# A nanobody against an Acinetobacter HMA domain-containing protein

The target, an HMA domain-containing protein from Acinetobacter: MIIDIYRSKSNSEKFLSVLKDTDITTLSIPDNDYIEVTLFKSNKTIEADMPLIAMDPSNIIDQINSKGYALHSAAVKMETGIVK

The starting nanobody, numbered sequentially along its chain: QVQLVESGGGSVQAGGSLRLSCVASGDTDSIFLMGWFRQAPGKEREGVAALLPSSGGTYYADSVKGRFTVSLDNAKNTVYLQMNSLKPEDTALYYCAAIPWEELFDDDDDDNYYWGQGTQVTVSA

Folding the sequences together gives this model.
Amino acid sequence: MIIDIYRSKSNSEKFLSVLKDTDITTLSIPDNDYIEVTLFKSNKTIEADMPLIAMDPSNIIDQINSKGYALHSAAVKMETGIVK
Amino acid sequence: QVQLVESGGGSVQAGGSLRLSCVASGDTDSIFLMGWFRQAPGKEREGVAALLPSSGGTYYADSVKGRFTVSLDNAKNTVYLQMNSLKPEDTALYYCAAIPWEELFDDDDDDNYYWGQGTQVTVSA
């Protein structure tokens, strides 16, 4: 899956991911933190089993397949030195 | 670029306390997470404690929870690790690390973090 990732202007820890080249102005997102967003990363390839920093790619893929966009936060979990 | 300089390591008896400091300089606005890692001889490097500068959120390994406290002095770009009730198993080389925002959602490869030189902590029985 190839995605574009947007960052909330009102909350720098909140992100919006969509399939590459999605027109985000057509989305109805029920969270005011996503009224204004900036492009953070584009053309990012993700797969469900990738070990990524502060992302669960299987959850992102499931949200995009279900509703056409994914809302996520940069989350950290300290277990045996793993940052997630 | 970000530079990290640790201080505050030393030798203490079990039950004692130490405070580590890490001063960040350079492009400090680019930092997503600041934290402490440690490596004992013959063991893999492990995360100890971390802090998100943007929110003040803190995170701890289960082995140090309740004994260690991470904090930030934002005006001095300095992260601290207060280590209380120290045990011999806390003996390690302690590293300050910073993860830049640009590394988010990339492969989890700690070679891309910024690292300090490390400060030795030795806890005797």

All structures and outcomes here are computed rather than measured, and real binding may differ.

## Design 1

D106P and D107S, both in CDR3, are predicted to render the starting binder less sticky toward the target. D106 forms salt bridges with target K41 and K44 and a backbone hydrogen bond with target I53. Proline has neither a charge nor a backbone NH, and it holds no lasting contact. Position 107 is peripheral before and after, so the lost aspartate at 106 is the likelier cause.

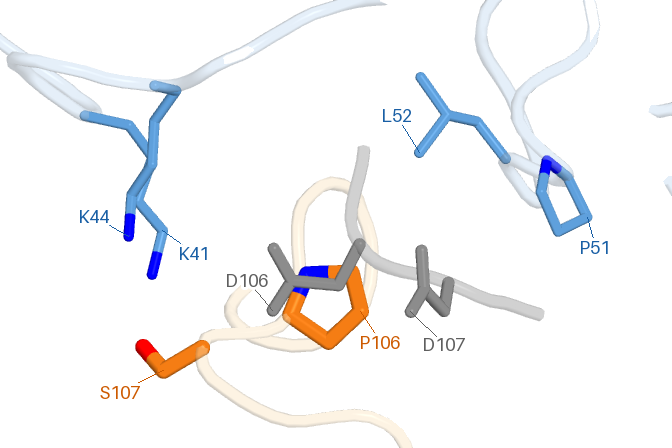
D106P and D107S near target K41, K44, P51 and L52, with old side chains gray, new ones orange and target residues blue. Dashes in these pictures mark polar contacts in a single prediction; the text counts only contacts that most of the models share.

## Design 2

When W101Y, E103Q and Y113F are introduced into CDR3 of the parent, still the starting binder, predicted binding improves. W101 lies against target R7 and F15, whereas tyrosine meets target S12 and F40 and hydrogen-bonds to S12. F113 settles onto target I53, which tyrosine only grazed, and position 103 stays marginal. Either aromatic edit could contribute, and all three pass into the new parent.

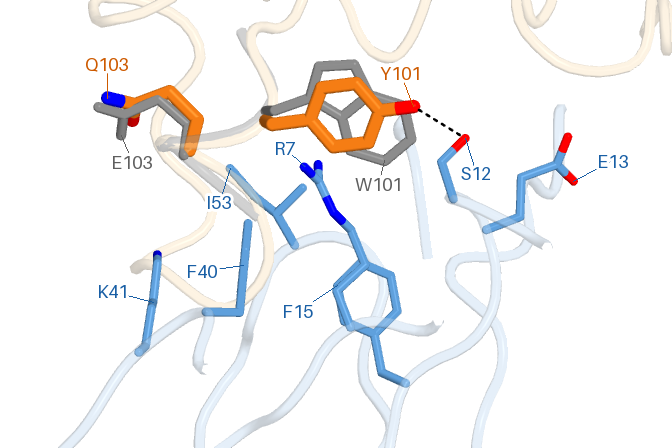
W101Y and E103Q with target R7, S12, E13, F15, F40, K41 and I53.

## Design 3

Benchmarked against the parent, the P100L variant ranks about equally for predicted binding. Neither proline nor leucine at this CDR3 position keeps hold of the target, so the new side chain apparently has little to offer. The parent is unchanged.

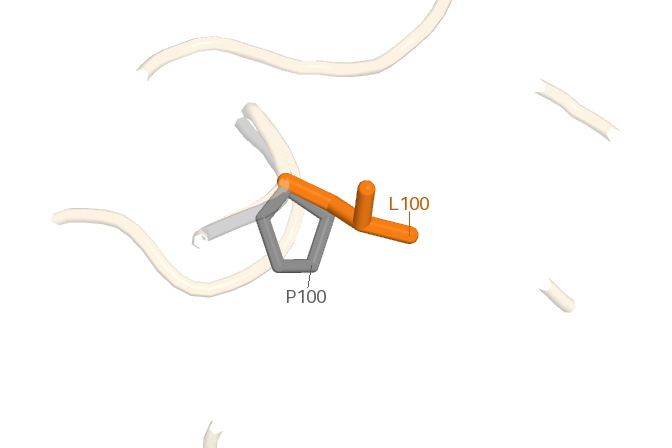
P100L, with no target residue close enough to be drawn.

## Design 4

For the CDR3 edits F105G and F113Y, the computed verdict is an improved binder. Glycine gives up the phenylalanine's packing against target I5, F15, F40, A54, M55 and H72, but keeps the backbone hydrogen bonds to target K44 and I53. Y113 still rests on I53. Elsewhere, binder F32 gains target E13 and A54, and binder Y101 moves its hydrogen bond from target S12 to E13.

Glycine may let the loop take a shape worth more than the lost packing, though the edits are not separated. This design becomes the parent.

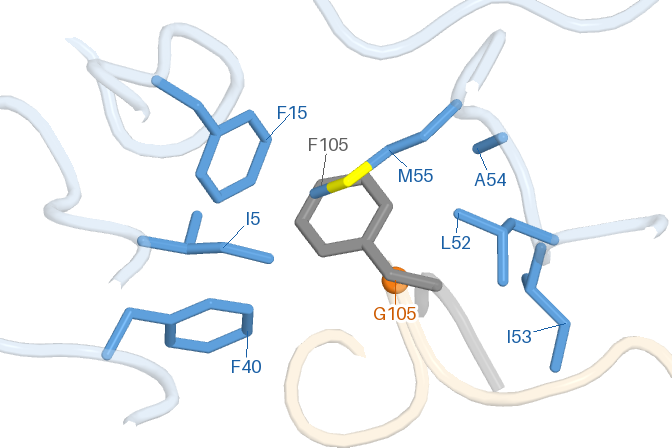
F105G with target I5, F15, F40, I53, A54 and M55.

## Design 5

D29F in CDR1, with G105F and D107Y in CDR3, renders the binder less sticky in the prediction. Position 29 stays clear of the target. F105 recovers its hydrophobic contacts, but binder F32 and Y101 lose their packing and hydrogen bond, respectively, with target E13. Y107 trades a salt bridge with target K44 for packing on target M50 and P51. The added nonpolar contact does not appear to repay these losses, and the parent stands.

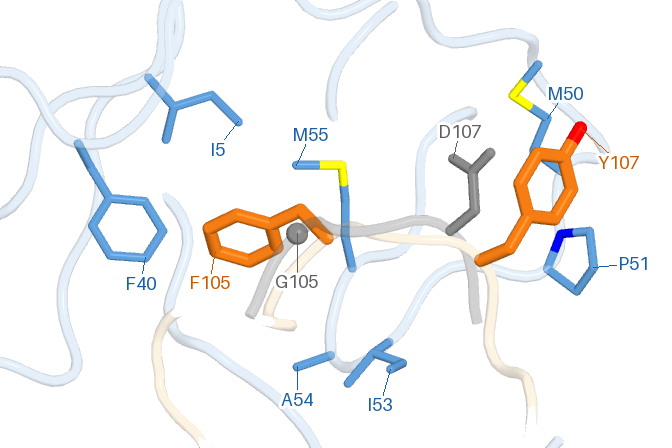
G105F and D107Y with target I5, F40, M50, P51, I53 and M55.

## Design 6

When L33A in CDR1 and Y101F in CDR3 enter the parent, predicted binding declines. Alanine is too short to keep the leucine's contact with target V76. F101 lies against target R7 and S12, but has no hydroxyl to bond with target E13. Either loss could matter, and neither edit is kept.

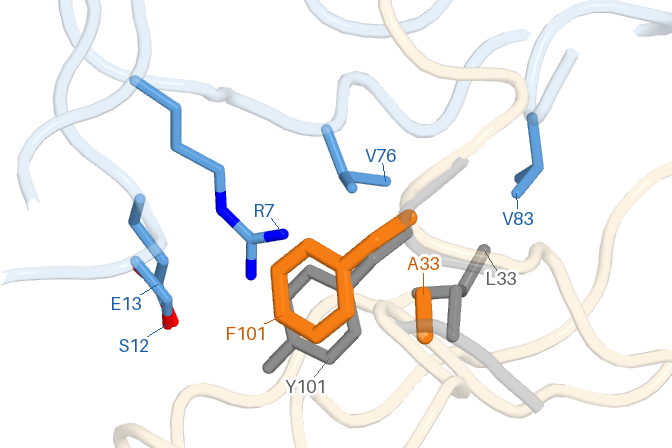
Y101F and L33A with target R7, S12, E13, V76 and V83.

## Design 7

Against the parent, the variant with G105F and D107P ranks lower for predicted binding. Phenylalanine again fills the hydrophobic site around target F15, F40 and M55, and binder F32 and Y101 again lose their interactions with target E13. P107 touches target L52 but cannot form the salt bridge to target K44. As in design 5, positions 105 and 107 change together, so neither can take the blame alone.

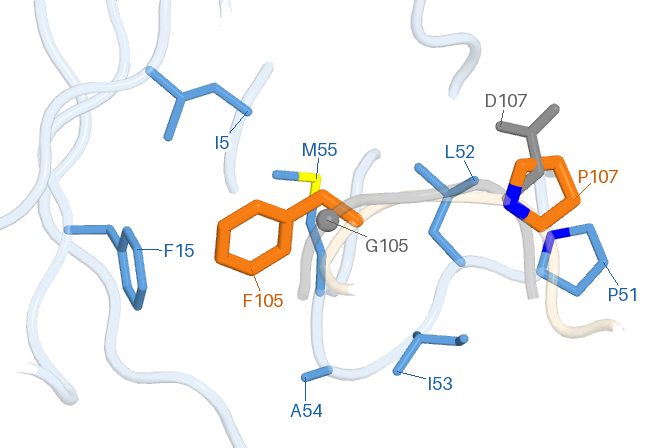
G105F and D107P with target I5, F15, P51, L52, I53 and M55.

## Design 8

For Y101F, D107K and D108L, all in CDR3, the computed verdict is a roughly equivalent binder. F101 forfeits the hydrogen bond to target E13. K107 loses the salt bridge to target K44, which binder D106 takes up. L108 keeps the backbone bond and packing with target P51, while exchanging target L52 and I53 for I82. Gains and losses may cancel, and the parent stays.

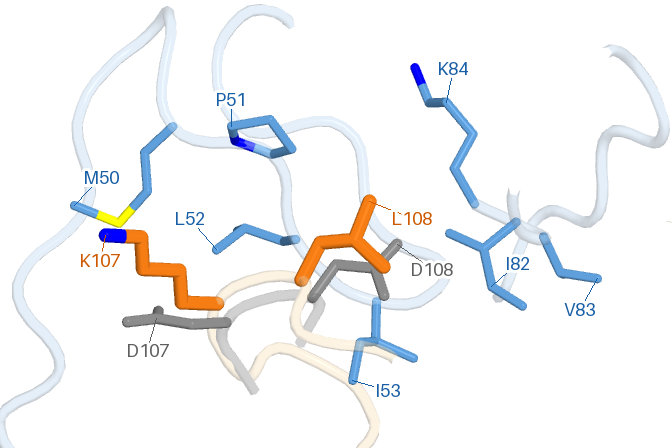
D108L and D107K with target M50, P51, L52, I53 and I82.

## Design 9

F32L and L33F in CDR1, with Y59H in CDR2, are predicted to make the binder far less sticky. The F32 ring spans target E13, A54, A74 and V76, whereas leucine only skims that surface. H59 keeps target M78 but loses V76, which position 33 still contacts. Broad aromatic side chains seem to suit 32 and 59, although L33F may share the blame.

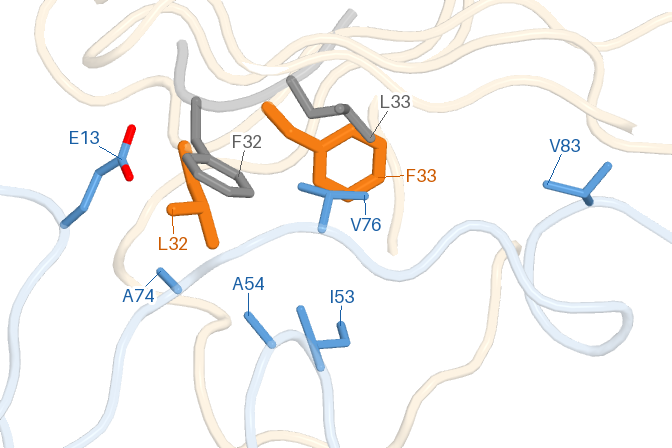
F32L and L33F with target E13, A54, A74, V76 and V83.

## Design 10

With L104V and G105Q in the parent's CDR3, predicted binding falls sharply. In the parent, L104 sits against target F15 and F40, and the G105 backbone bonds to target K44 and I53. The variant yields no reliable bound structure, so its contacts cannot be read. A shorter reach at 104 and a less flexible backbone at 105 are both plausible causes.

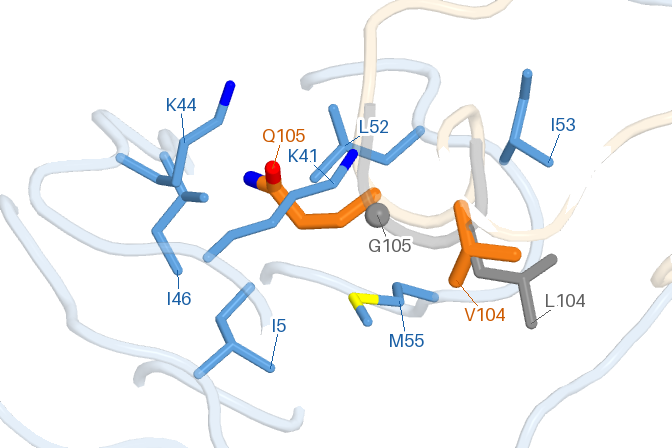
L104V and G105Q with target I5, K41, K44, I53 and M55.

## Design 11

Compared with the parent, D108L alone ranks higher for predicted binding. Leucine retains the backbone hydrogen bond and packing with target P51 but drops the contacts with target L52 and I53, so the contacts do not explain the gain. Removing a charge from beside this nonpolar loop may lower the cost of shedding water. The result also suggests that the other edits of design 8 together masked a benefit. D108L joins the parent.

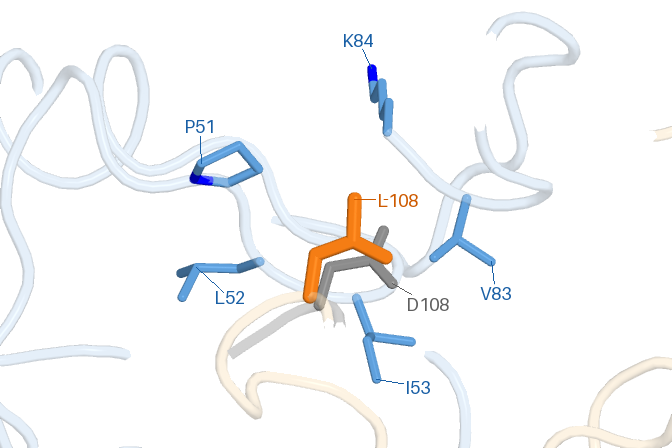
D108L with target P51, L52, I53, V83 and K84.

## Design 12

For G105L, the computed verdict is a severely impaired binder. The parent's glycine bonds to target I53 through its backbone, while the leucine variant has no dependable bound structure. With the edit isolated, it appears that a hydrophobic side chain is no asset here, despite the nonpolar site nearby.

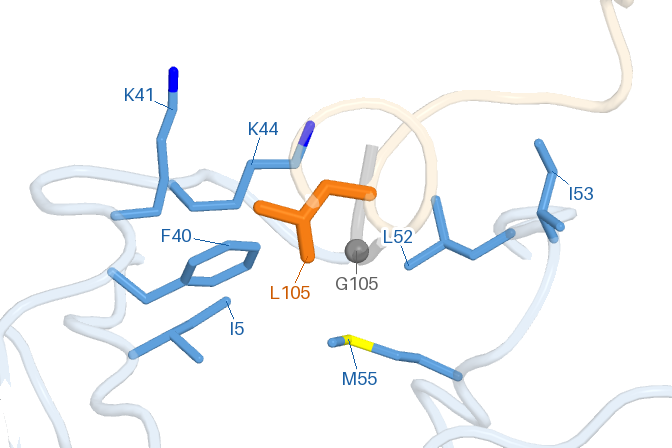
G105L with target I5, F40, K41, K44, I53 and M55.

## Design 13

L33F in CDR1 and E102Q in CDR3 are expected to leave the binder far less sticky. F33 keeps target V76 and adds V83, and Q102 preserves the backbone bond to target K41. The contacts offer no reason for so large a drop. The ring may be too bulky, or the negative charge at 102 may matter near the lysine.

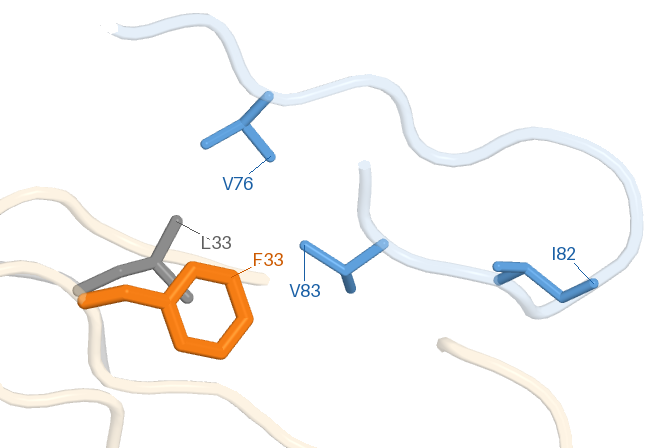
L33F with target V76, I82 and V83.

## Design 14

When Q103D and D107E are introduced into CDR3, predicted binding declines. Position 103 stays at the fringe of target K41 and I53. E107 keeps its charge but lies against target M50 instead of pairing with target K44, which passes to binder D106. Side-chain length may matter at 107, though the added charge at 103 could also be responsible.

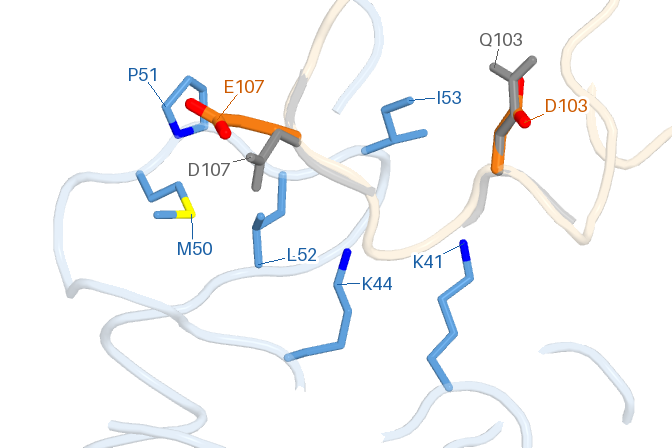
D107E and Q103D with target K41, K44, M50, P51 and I53.

## Design 15

Benchmarked against the parent, the variant with S54D in CDR2 and E102Y in CDR3 ranks far lower for predicted binding. S54 hydrogen-bonds to target E13, whereas aspartate loses that bond and would be expected to repel the glutamate. Binder Y101 also leaves E13. Y102 keeps the backbone bond to target K41 but, as in design 13, the charge there is gone. Both edits are suspect.

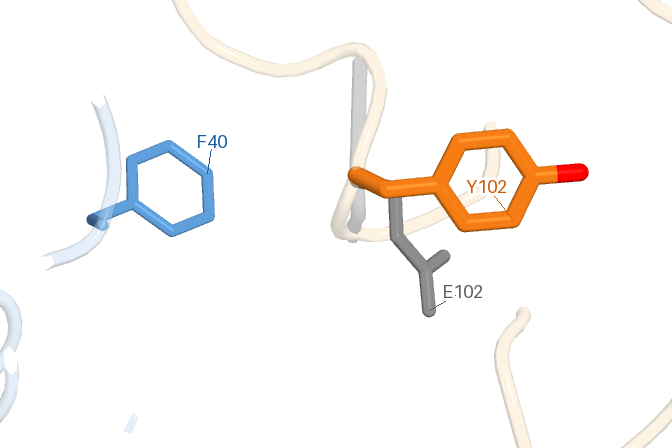
E102Y with target F40.

## Design 16

For G105S, the computed verdict is a much poorer binder. Serine keeps the backbone bond to target I53, adds hydrogen bonds to target K41 and K44, and touches target M55. Yet binder F32 and Y101 both part from target E13, echoing the G105F designs. Since even a small side chain is costly, the loop probably depends on a conformation or close fit that glycine best allows.

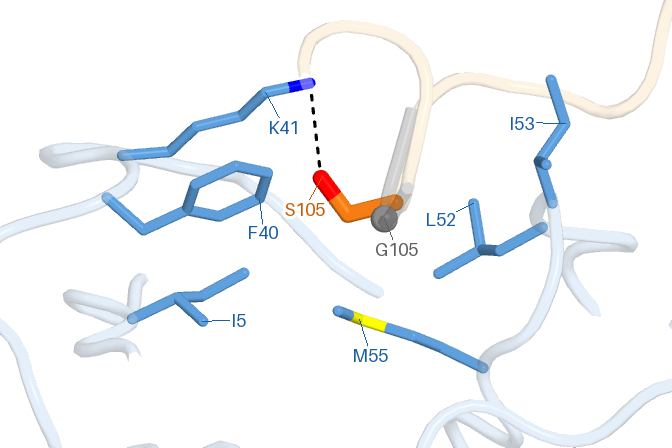
G105S with target I5, F40, K41, I53 and M55.

## Design 17

I99F, in CDR3, renders the binder far less sticky in the prediction. The ring keeps the isoleucine's contact with target I53 and reaches target V83. However, binder F32 loses target A54 and binder Y101 loses target E13. The extra bulk may push the neighbouring contacts out of place.

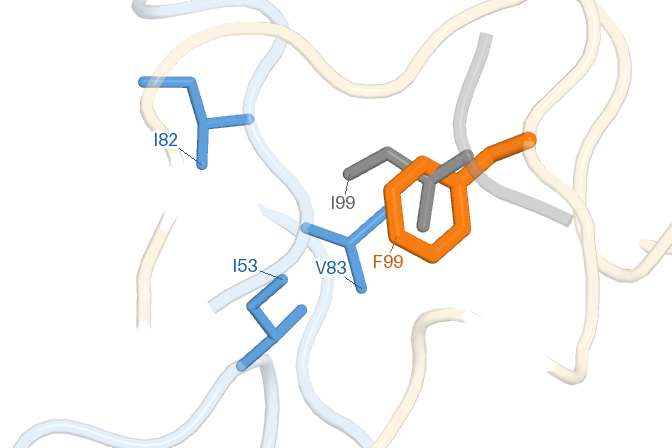
I99F with target I53, I82 and V83.

## Design 18

When D106V is introduced into the parent, predicted binding drops steeply. Valine preserves the backbone bond to target I53 but cannot form the salt bridge with target K41, and extra packing by binder L108 does not compensate. Together with design 1, this points to the carboxylate as a key part of the interface.

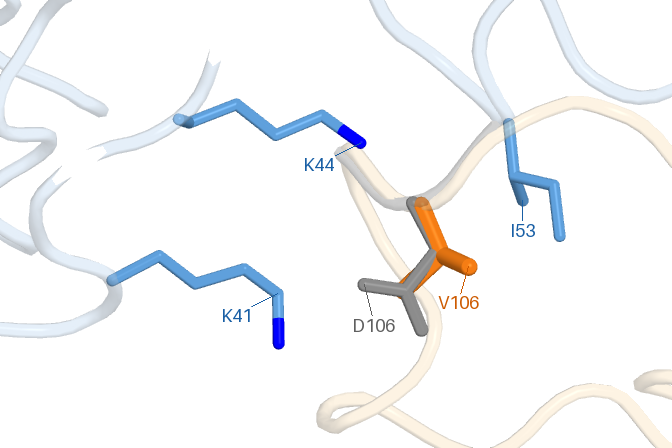
D106V with target K41, K44 and I53.

## Design 19

Against the parent, the variant with L33V in CDR1, L52V in CDR2 and I99S in CDR3 ranks far lower for predicted binding. V33 still meets target V76, and binder V52 now does too. S99 all but loses the isoleucine's contact with target I53, and binder F32 and Y101 withdraw from target E13. Lost hydrophobic cover at 99 is a plausible cause, though it is not isolated.

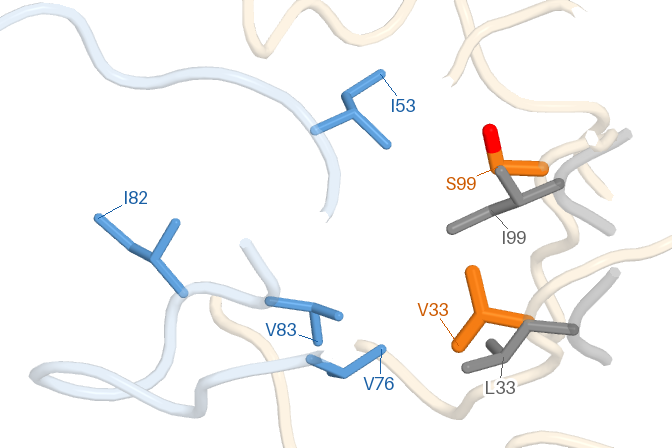
L33V and I99S with target I53, V76, I82 and V83.

## The resulting binder

Design 11 is the best overall, with a confidently modelled interface and far better predicted binding than the start. It carries W101Y, E103Q, F105G and D108L, with position 113 back at tyrosine.

Its sequence: QVQLVESGGGSVQAGGSLRLSCVASGDTDSIFLMGWFRQAPGKEREGVAALLPSSGGTYYADSVKGRFTVSLDNAKNTVYLQMNSLKPEDTALYYCAAIPYEQLGDDLDDDNYYWGQGTQVTVSA

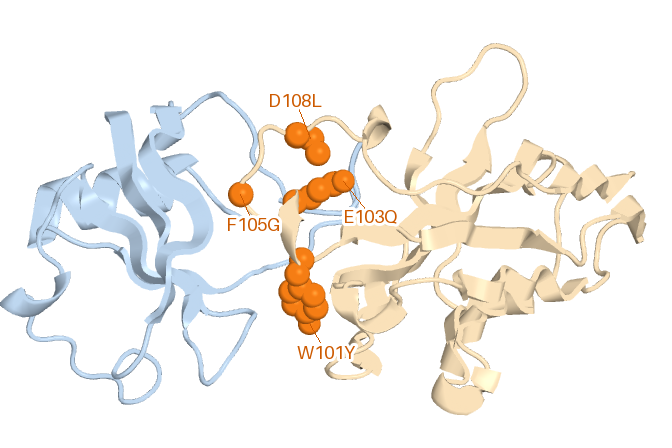
The final complex, with the target pale blue, the binder pale orange and the side chains that differ from the start as orange spheres.

## What this target wants

The predictions favor a CDR3 whose backbone hydrogen-bonds to target K41, P51 and I53. Single edits give the firmest guidance: glycine at binder position 105, aspartate at 106 to pair with target K41, leucine over aspartate at 108, and isoleucine over phenylalanine at 99, against target I53.

Combined edits give weaker support to the rest. Binder F32, L33 and Y59 cover the nonpolar patch around target V76, and binder L104 meets target F15 and F40. The hydroxyl-bearing binder residues S54 and Y101 bond to target E13, while binder E102 and D107 keep negative charge near target K41 and K44.

The predictions disfavor a side chain at 105, a nonpolar residue at 106, aromatic bulk at 99 and probably at 33, and probably an acid facing target E13. Added contacts are a poor guide here, since several designs gain them and still fall in predicted binding.